Q: The target is a bacterial ChrR-like cupin domain-containing protein, possibly just one domain of it: MKEGWFVGDFEPTAYRTPAAEVCFKHHAKGEAWATHYHAMATEINLVVRGTMRANGQEFREGDIFVVDPGEVIAPEFLSDCELVVVKVPSLPGDKYPA

The starting binder is a nanobody, numbered sequentially along its chain: EVQLVESGGGLVQPGGSLRLSCAASGVTFSDYGMGWFRQAPGKGREFVATHRDLFGIVRTNYADSVKGRFTISRDNAGNSVYLQMNSLRAEDTAVYYCLFARLTPLPPGEERFYWGQGTQVTVSS

How does it sit on the target?

A: Every structure and effect described here is computed, with no experimental confirmation. The nanobody rests mostly on loops. Its framework residues Phe37 and Phe47 meet the target's Tyr37, while Thr50 and Arg52 of CDR2 hydrogen-bond to the target backbone at Ala39 and Met40, respectively. In CDR3, Arg112 forms a salt bridge with target Asp9, and Phe113 lies along the target loop from Leu91 to Asp94.

Q: What does P105L do in CDR3?

A: It is predicted to be tolerated, and the parent sequence stays. Proline touches target Pro18, and leucine also reaches Asp9 and Arg16, but the wider contact brings no clear benefit here.

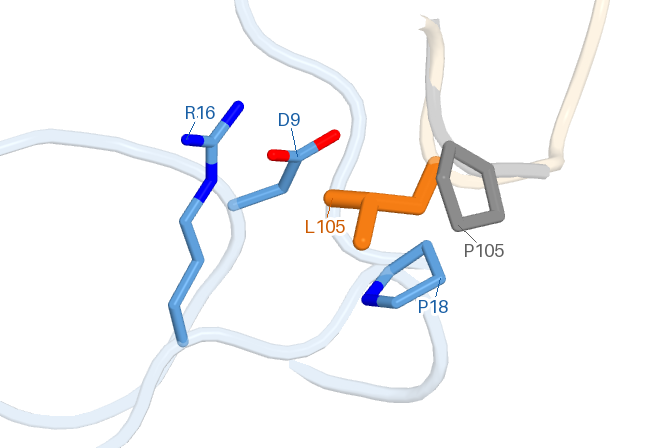
P105L near target Asp9, Arg16 and Pro18, with the old side chain gray, the new one orange and target residues blue. Throughout, dashed lines are the polar contacts of just the one model drawn; only those that persist from model to model count as bonds in the text.

Q: And G33Y, in CDR1?

A: It is predicted to weaken binding greatly. Gly33 only grazes target Met40, and the variant cannot be placed with confidence. There is probably no room for a ring here.

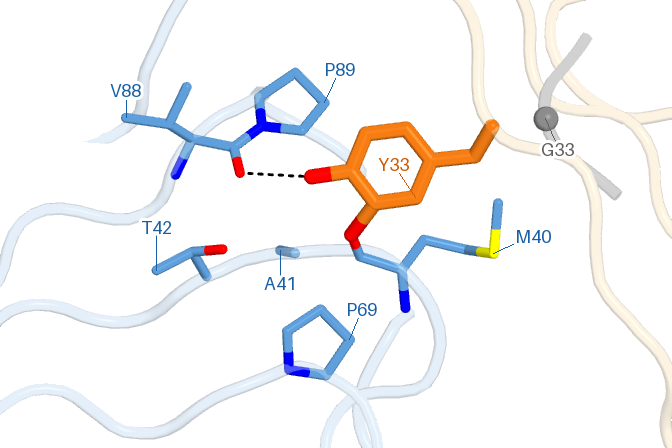
G33Y with target residues including Met40, Thr42 and Val88.

Q: What about L54K, F55Y and R102Y together?

A: The variant ranks far worse and has no reliable pose. In the parent sequence, Leu54 touches target Val88 and Pro89, Phe55 touches target Ala19, and Arg102 skims target Leu91. Adding charge or polarity to those nonpolar contacts may be costly, but the three effects cannot be separated.

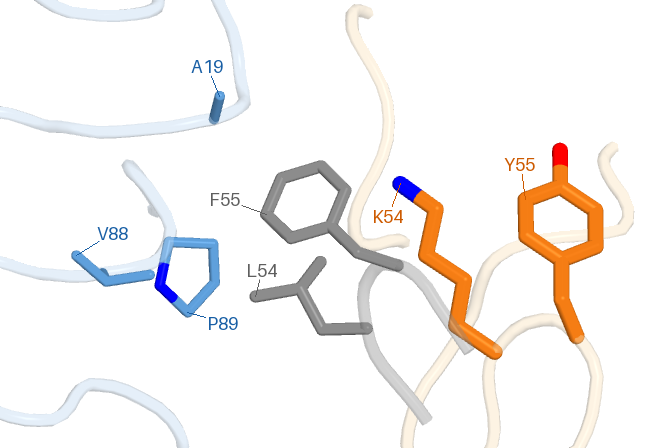
L54K and F55Y laid onto the parent's pose, beside target Ala19, Val88 and Pro89.

Q: How does R112W fare?

A: It is predicted to be very damaging. Arg112 pairs with target Asp9 and leans on Pro92, whereas the variant finds no convincing placement. Tryptophan cannot form the salt bridge, and its rigid bulk may also fit badly.

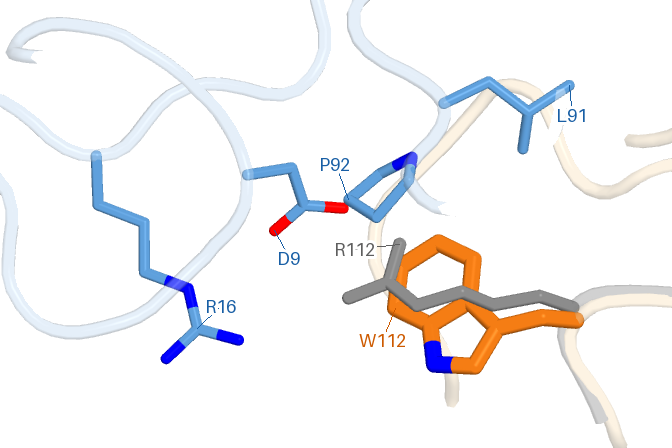
R112W laid onto the parent's pose, beside target Asp9, Arg16, Leu91 and Pro92.

Q: What happens with L103F?

A: Predicted binding is about the same, so the mutation is not kept. Leucine brushes target Pro18 and Pro89, while phenylalanine settles against Met40, Pro89 and Leu91. The binder's Phe113 loses its contact with target Leu91, so gains and losses may cancel.

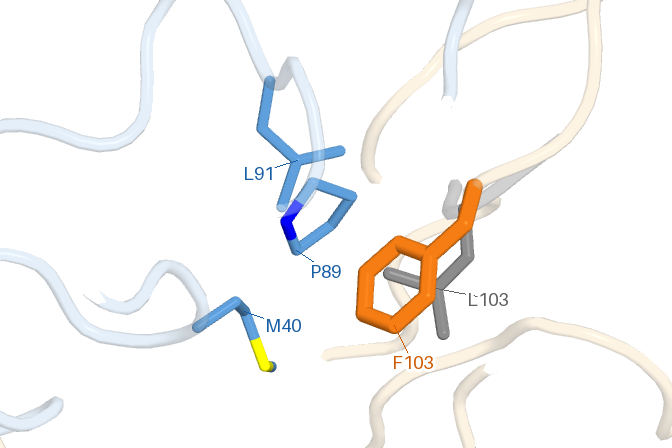
L103F with target Met40, Pro89 and Leu91.

Q: And G35V, in CDR1?

A: The modelled interaction gets stronger, and G35V joins the parent sequence. Glycine hardly reaches target Met40, whereas valine rests against Ala39, plausibly filling a small gap. The binder's Arg52 and Leu103 also gain packing against target Met40.

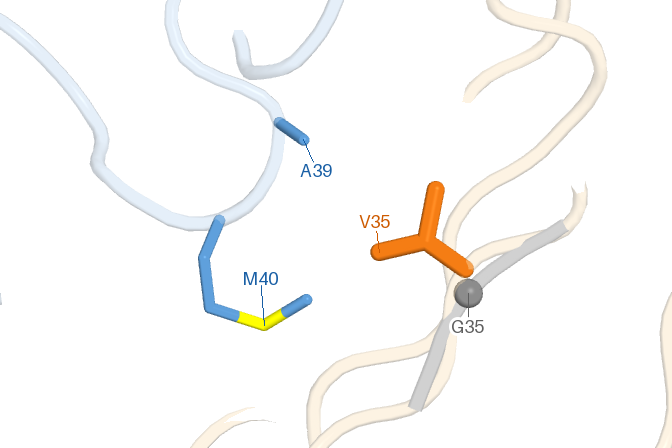
G35V with target Ala39 and Met40.

Q: What does F113D do?

A: It makes a much poorer predicted binder, with no dependable pose. The phenyl ring covers target Leu91, Pro92, Gly93 and Asp94. Aspartate lacks that broad surface and may be repelled by target Asp94.

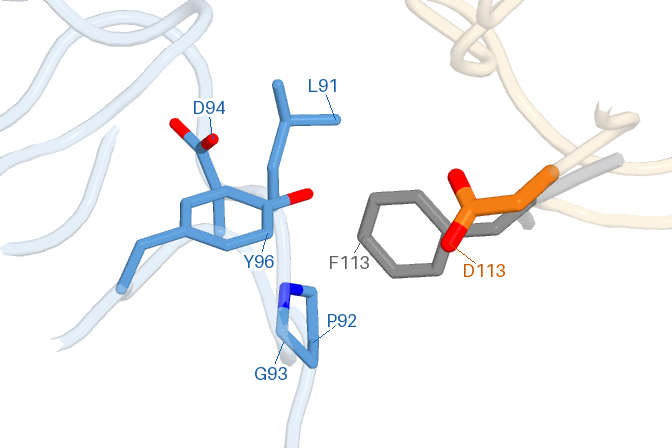
F113D with target Leu91 through Asp94 and Tyr96.

Q: How about A101Y, in CDR3?

A: It ranks far worse. Alanine sits against target Met40, and with tyrosine the complex cannot be modelled confidently. A space that suits a methyl group is likely too tight for a ring.

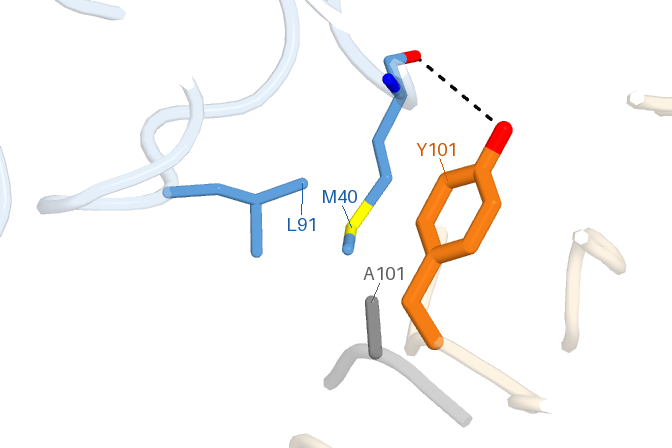
A101Y with target Met40 and Leu91.

Q: What does P105L do now that Val35 is present?

A: Here it is predicted to strengthen binding, and it is carried forward. Leucine keeps proline's contact with target Pro18 and adds Arg16, while the binder's Asn61 regains packing against target Pro69. The contacts do not explain why it was neutral before, but a mutation's value can depend on its background.

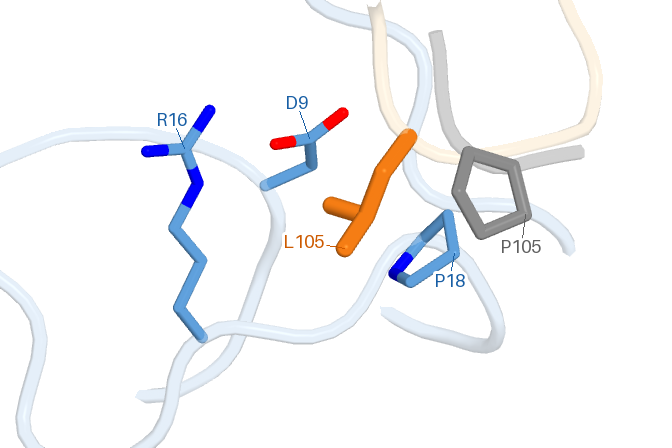
P105L with target Asp9, Arg16 and Pro18.

Q: And L103V?

A: It ranks about level, leaving the parent sequence unchanged. Valine keeps leucine's contact with target Met40 and adds Pro89. This position seems to accept nonpolar side chains of several sizes.

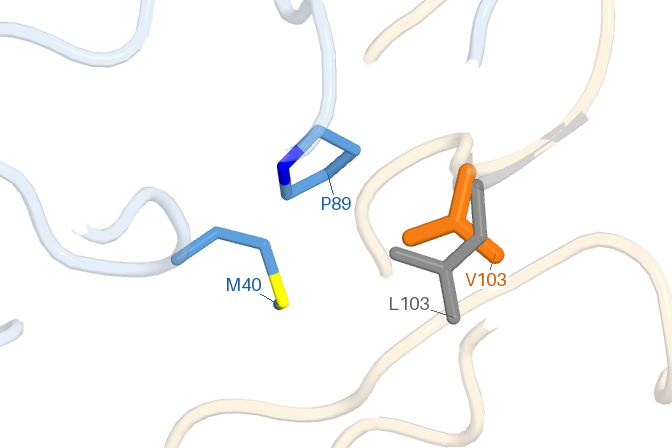
L103V with target Met40 and Pro89.

Q: What about F113N?

A: The modelled interaction gets much weaker. Where phenylalanine spans target Leu91 to Asp94, asparagine holds no consistent contact. Since asparagine is neutral, losing the ring explains both this and F113D better than charge alone does.

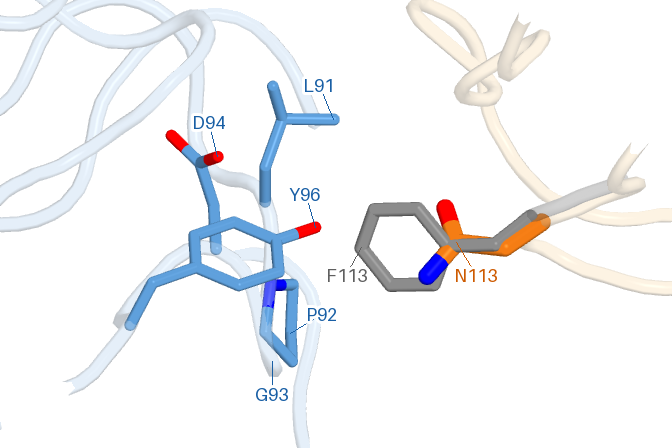
F113N with target Leu91 through Asp94 and Tyr96.

Q: How does L99E, in CDR3, compare?

A: It is predicted to weaken binding. Leucine only skims target Tyr96, while glutamate hydrogen-bonds to it and touches Met40. However, the binder's Arg52 and Leu103 lose packing against target Met40, and partly burying a charge may cost more than the new bond repays.

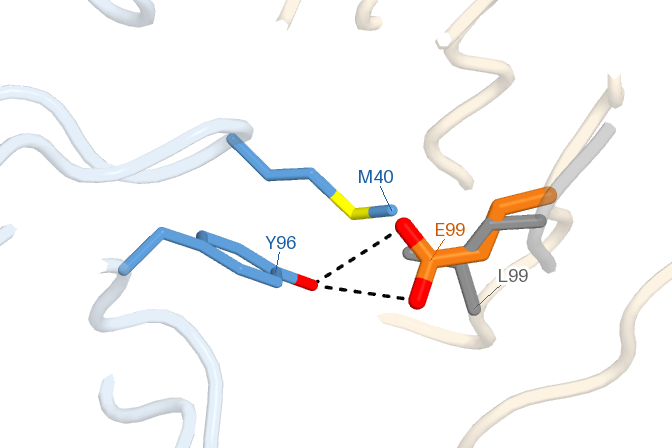
L99E with target Met40 and Tyr96.

Q: What comes of combining L105M, R112K and F113R?

A: The variant is a poorer predicted binder. Met105 keeps target Pro18 but loses Arg16. Lys112 scarcely reaches target Asp9, giving up arginine's salt bridge and backbone hydrogen bond. Arg113 hydrogen-bonds to the backbone of target Pro92 but loses the ring's contact with Asp94. Any of these could contribute.

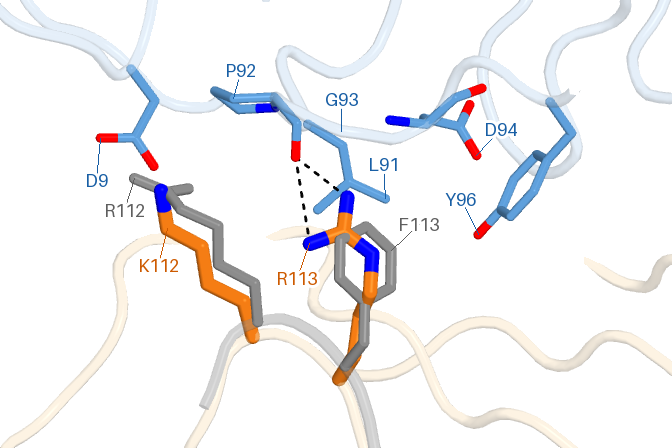
F113R and R112K with target Asp9, Leu91 through Asp94 and Tyr96.

Q: And T104Q?

A: It ranks worse. Both side chains make only glancing contact with target Asp9 and Pro18, so the cause may be indirect. Among several shifts nearby, the binder's Arg112 loses its hydrogen bond to the backbone of target Asp9 and its contact with Pro92.

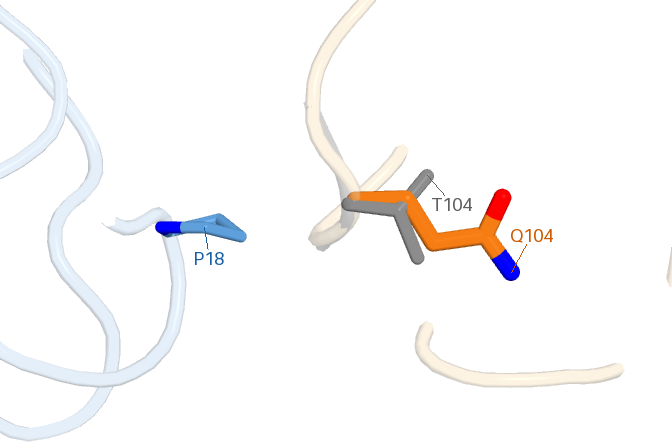
T104Q with target Pro18.

Q: What about R52L, R102A and L103V together?

A: The combination is predicted to be advantageous, and all three enter the parent sequence. Leu52 trades arginine's hydrogen bonds to target Met40 and Thr42 for nonpolar contact with Pro89. Ala102, like arginine, just grazes target Leu91, and position 103 shifts from target Met40 to Pro18 and Pro89. The binder's Val35, Leu99 and Ala101 now close against target Met40, suggesting a snugger fit. L103V alone was neutral, and no single mutation can take the credit.

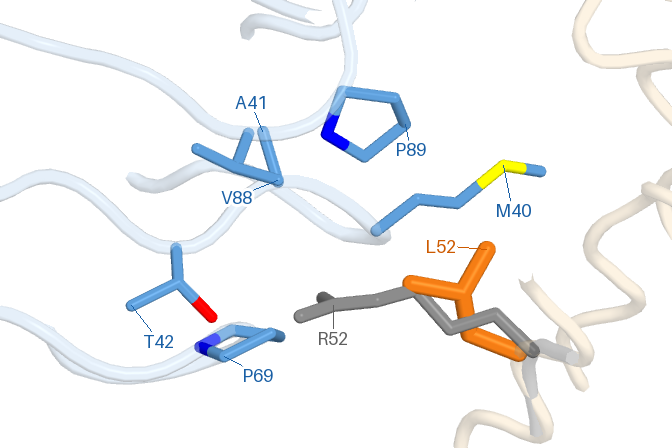
R52L with target residues including Met40, Thr42 and Pro89.

Q: What does the reversion L105P do?

A: It is predicted to weaken binding sharply. In this parent sequence, leucine spans target Asp9, Arg16, Thr17 and Pro18, whereas proline reaches only Pro18. The binder's Leu99 and Ala101 also lose target Met40, so Leu105 may now help seat much of CDR3.

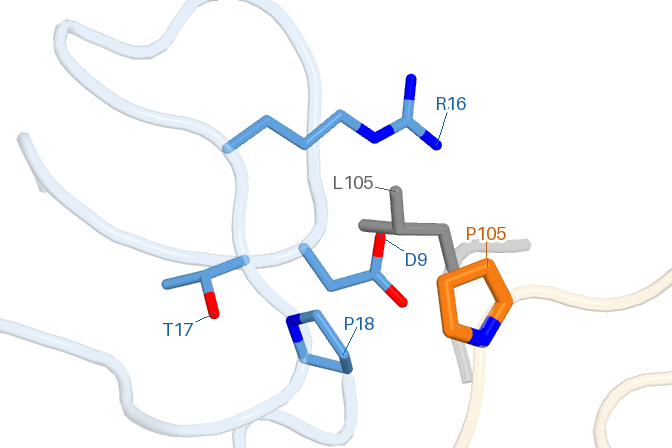
L105P with target Asp9, Arg16, Thr17 and Pro18.

Q: How do L54I, L106Y and F113Q fare together?

A: The variant ranks far worse. Ile54 loosens leucine's contact with target Pro89. Leu106 uses its backbone to hydrogen-bond to target Asp9 and Arg16, while Tyr106 bonds only to Asp9. Gln113 touches target Leu91 and bonds to the Pro92 backbone, but gives up Gly93 and Asp94. Losing the ring fits the earlier results at 113, though its share is not isolated here.

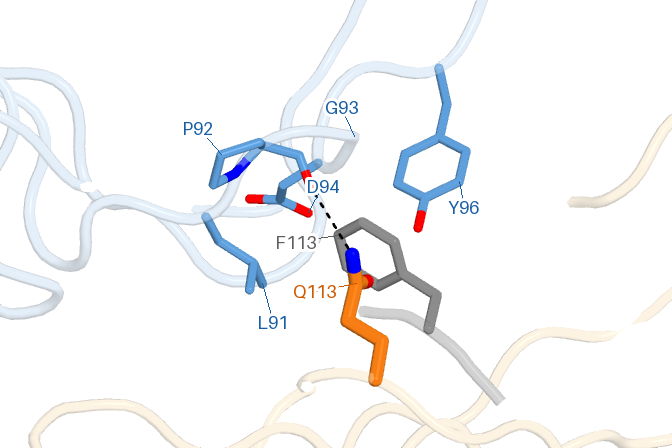
F113Q with target Leu91 through Asp94 and Tyr96.

Q: And T50E, in CDR2?

A: It is predicted to be severely damaging, and no trustworthy pose emerges. Threonine hydrogen-bonds to the backbone of target Ala39. Glutamate is longer, charged and lacks the hydroxyl donor, so it probably cannot fill that role.

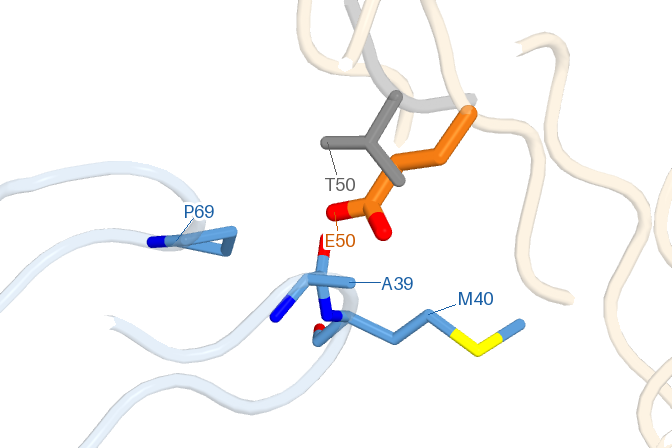
T50E with target Ala39, Met40 and Pro69.

Q: What does L105W do?

A: The modelled interaction gets weaker. Tryptophan touches only target Arg16, losing leucine's contacts with Asp9, Thr17 and Pro18. The binder's Leu106 also loses its backbone hydrogen bonds to target Asp9 and Arg16, suggesting that the large ring displaces the loop.

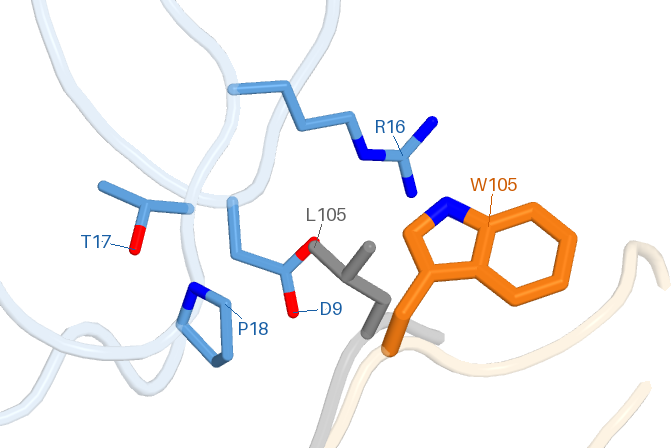
L105W with target Asp9, Arg16, Thr17 and Pro18.

Q: Which design is best overall?

A: The one carrying G35V, R52L, R102A, L103V and P105L. It is a far better predicted binder than the start, with a moderately confident modelled interface. Its sequence is: EVQLVESGGGLVQPGGSLRLSCAASGVTFSDYGMVWFRQAPGKGREFVATHLDLFGIVRTNYADSVKGRFTISRDNAGNSVYLQMNSLRAEDTAVYYCLFAAVTLLPPGEERFYWGQGTQVTVSS

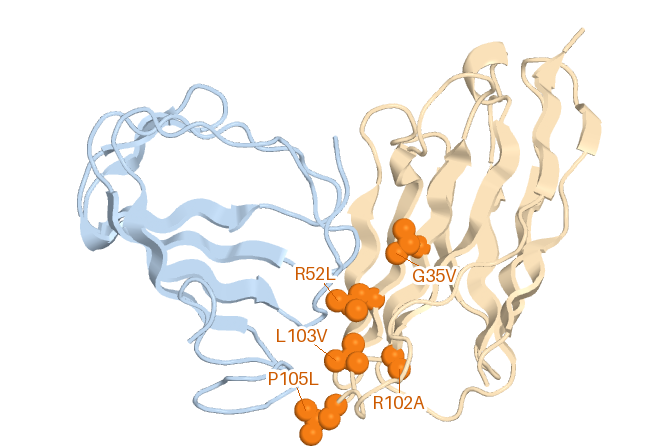
The whole final complex, with the target pale blue, the binder pale orange and side chains that differ from the start as orange spheres.

Q: So what does this target want from a binder?

A: The predictions favor small to medium nonpolar side chains around target Ala39, Met40 and Pro89, supplied by the binder's Val35, Leu52, Leu54, Leu99, Ala101 and Val103. Beside them, framework Phe37, Phe47 and Trp115 cover the target's Tyr37 and Tyr96, though no variant tests these positions. In CDR3, the predictions favor phenylalanine at 113 against target Pro92 to Asp94 and, once Val35 is present, leucine at 105 against target Arg16 and Pro18. The polar anchors are Thr50 to the backbone of target Ala39, Arg112 to target Asp9, and the Leu106 backbone to target Asp9 and Arg16.

In the binder, the predictions disfavor large rings at 33, 101, 105 and 112, glutamate at 50 or 99, glutamine at 104, and polar replacements for Phe113. Position 103 is more forgiving among the nonpolar residues tried, and extra contacts alone do not ensure a better predicted binder.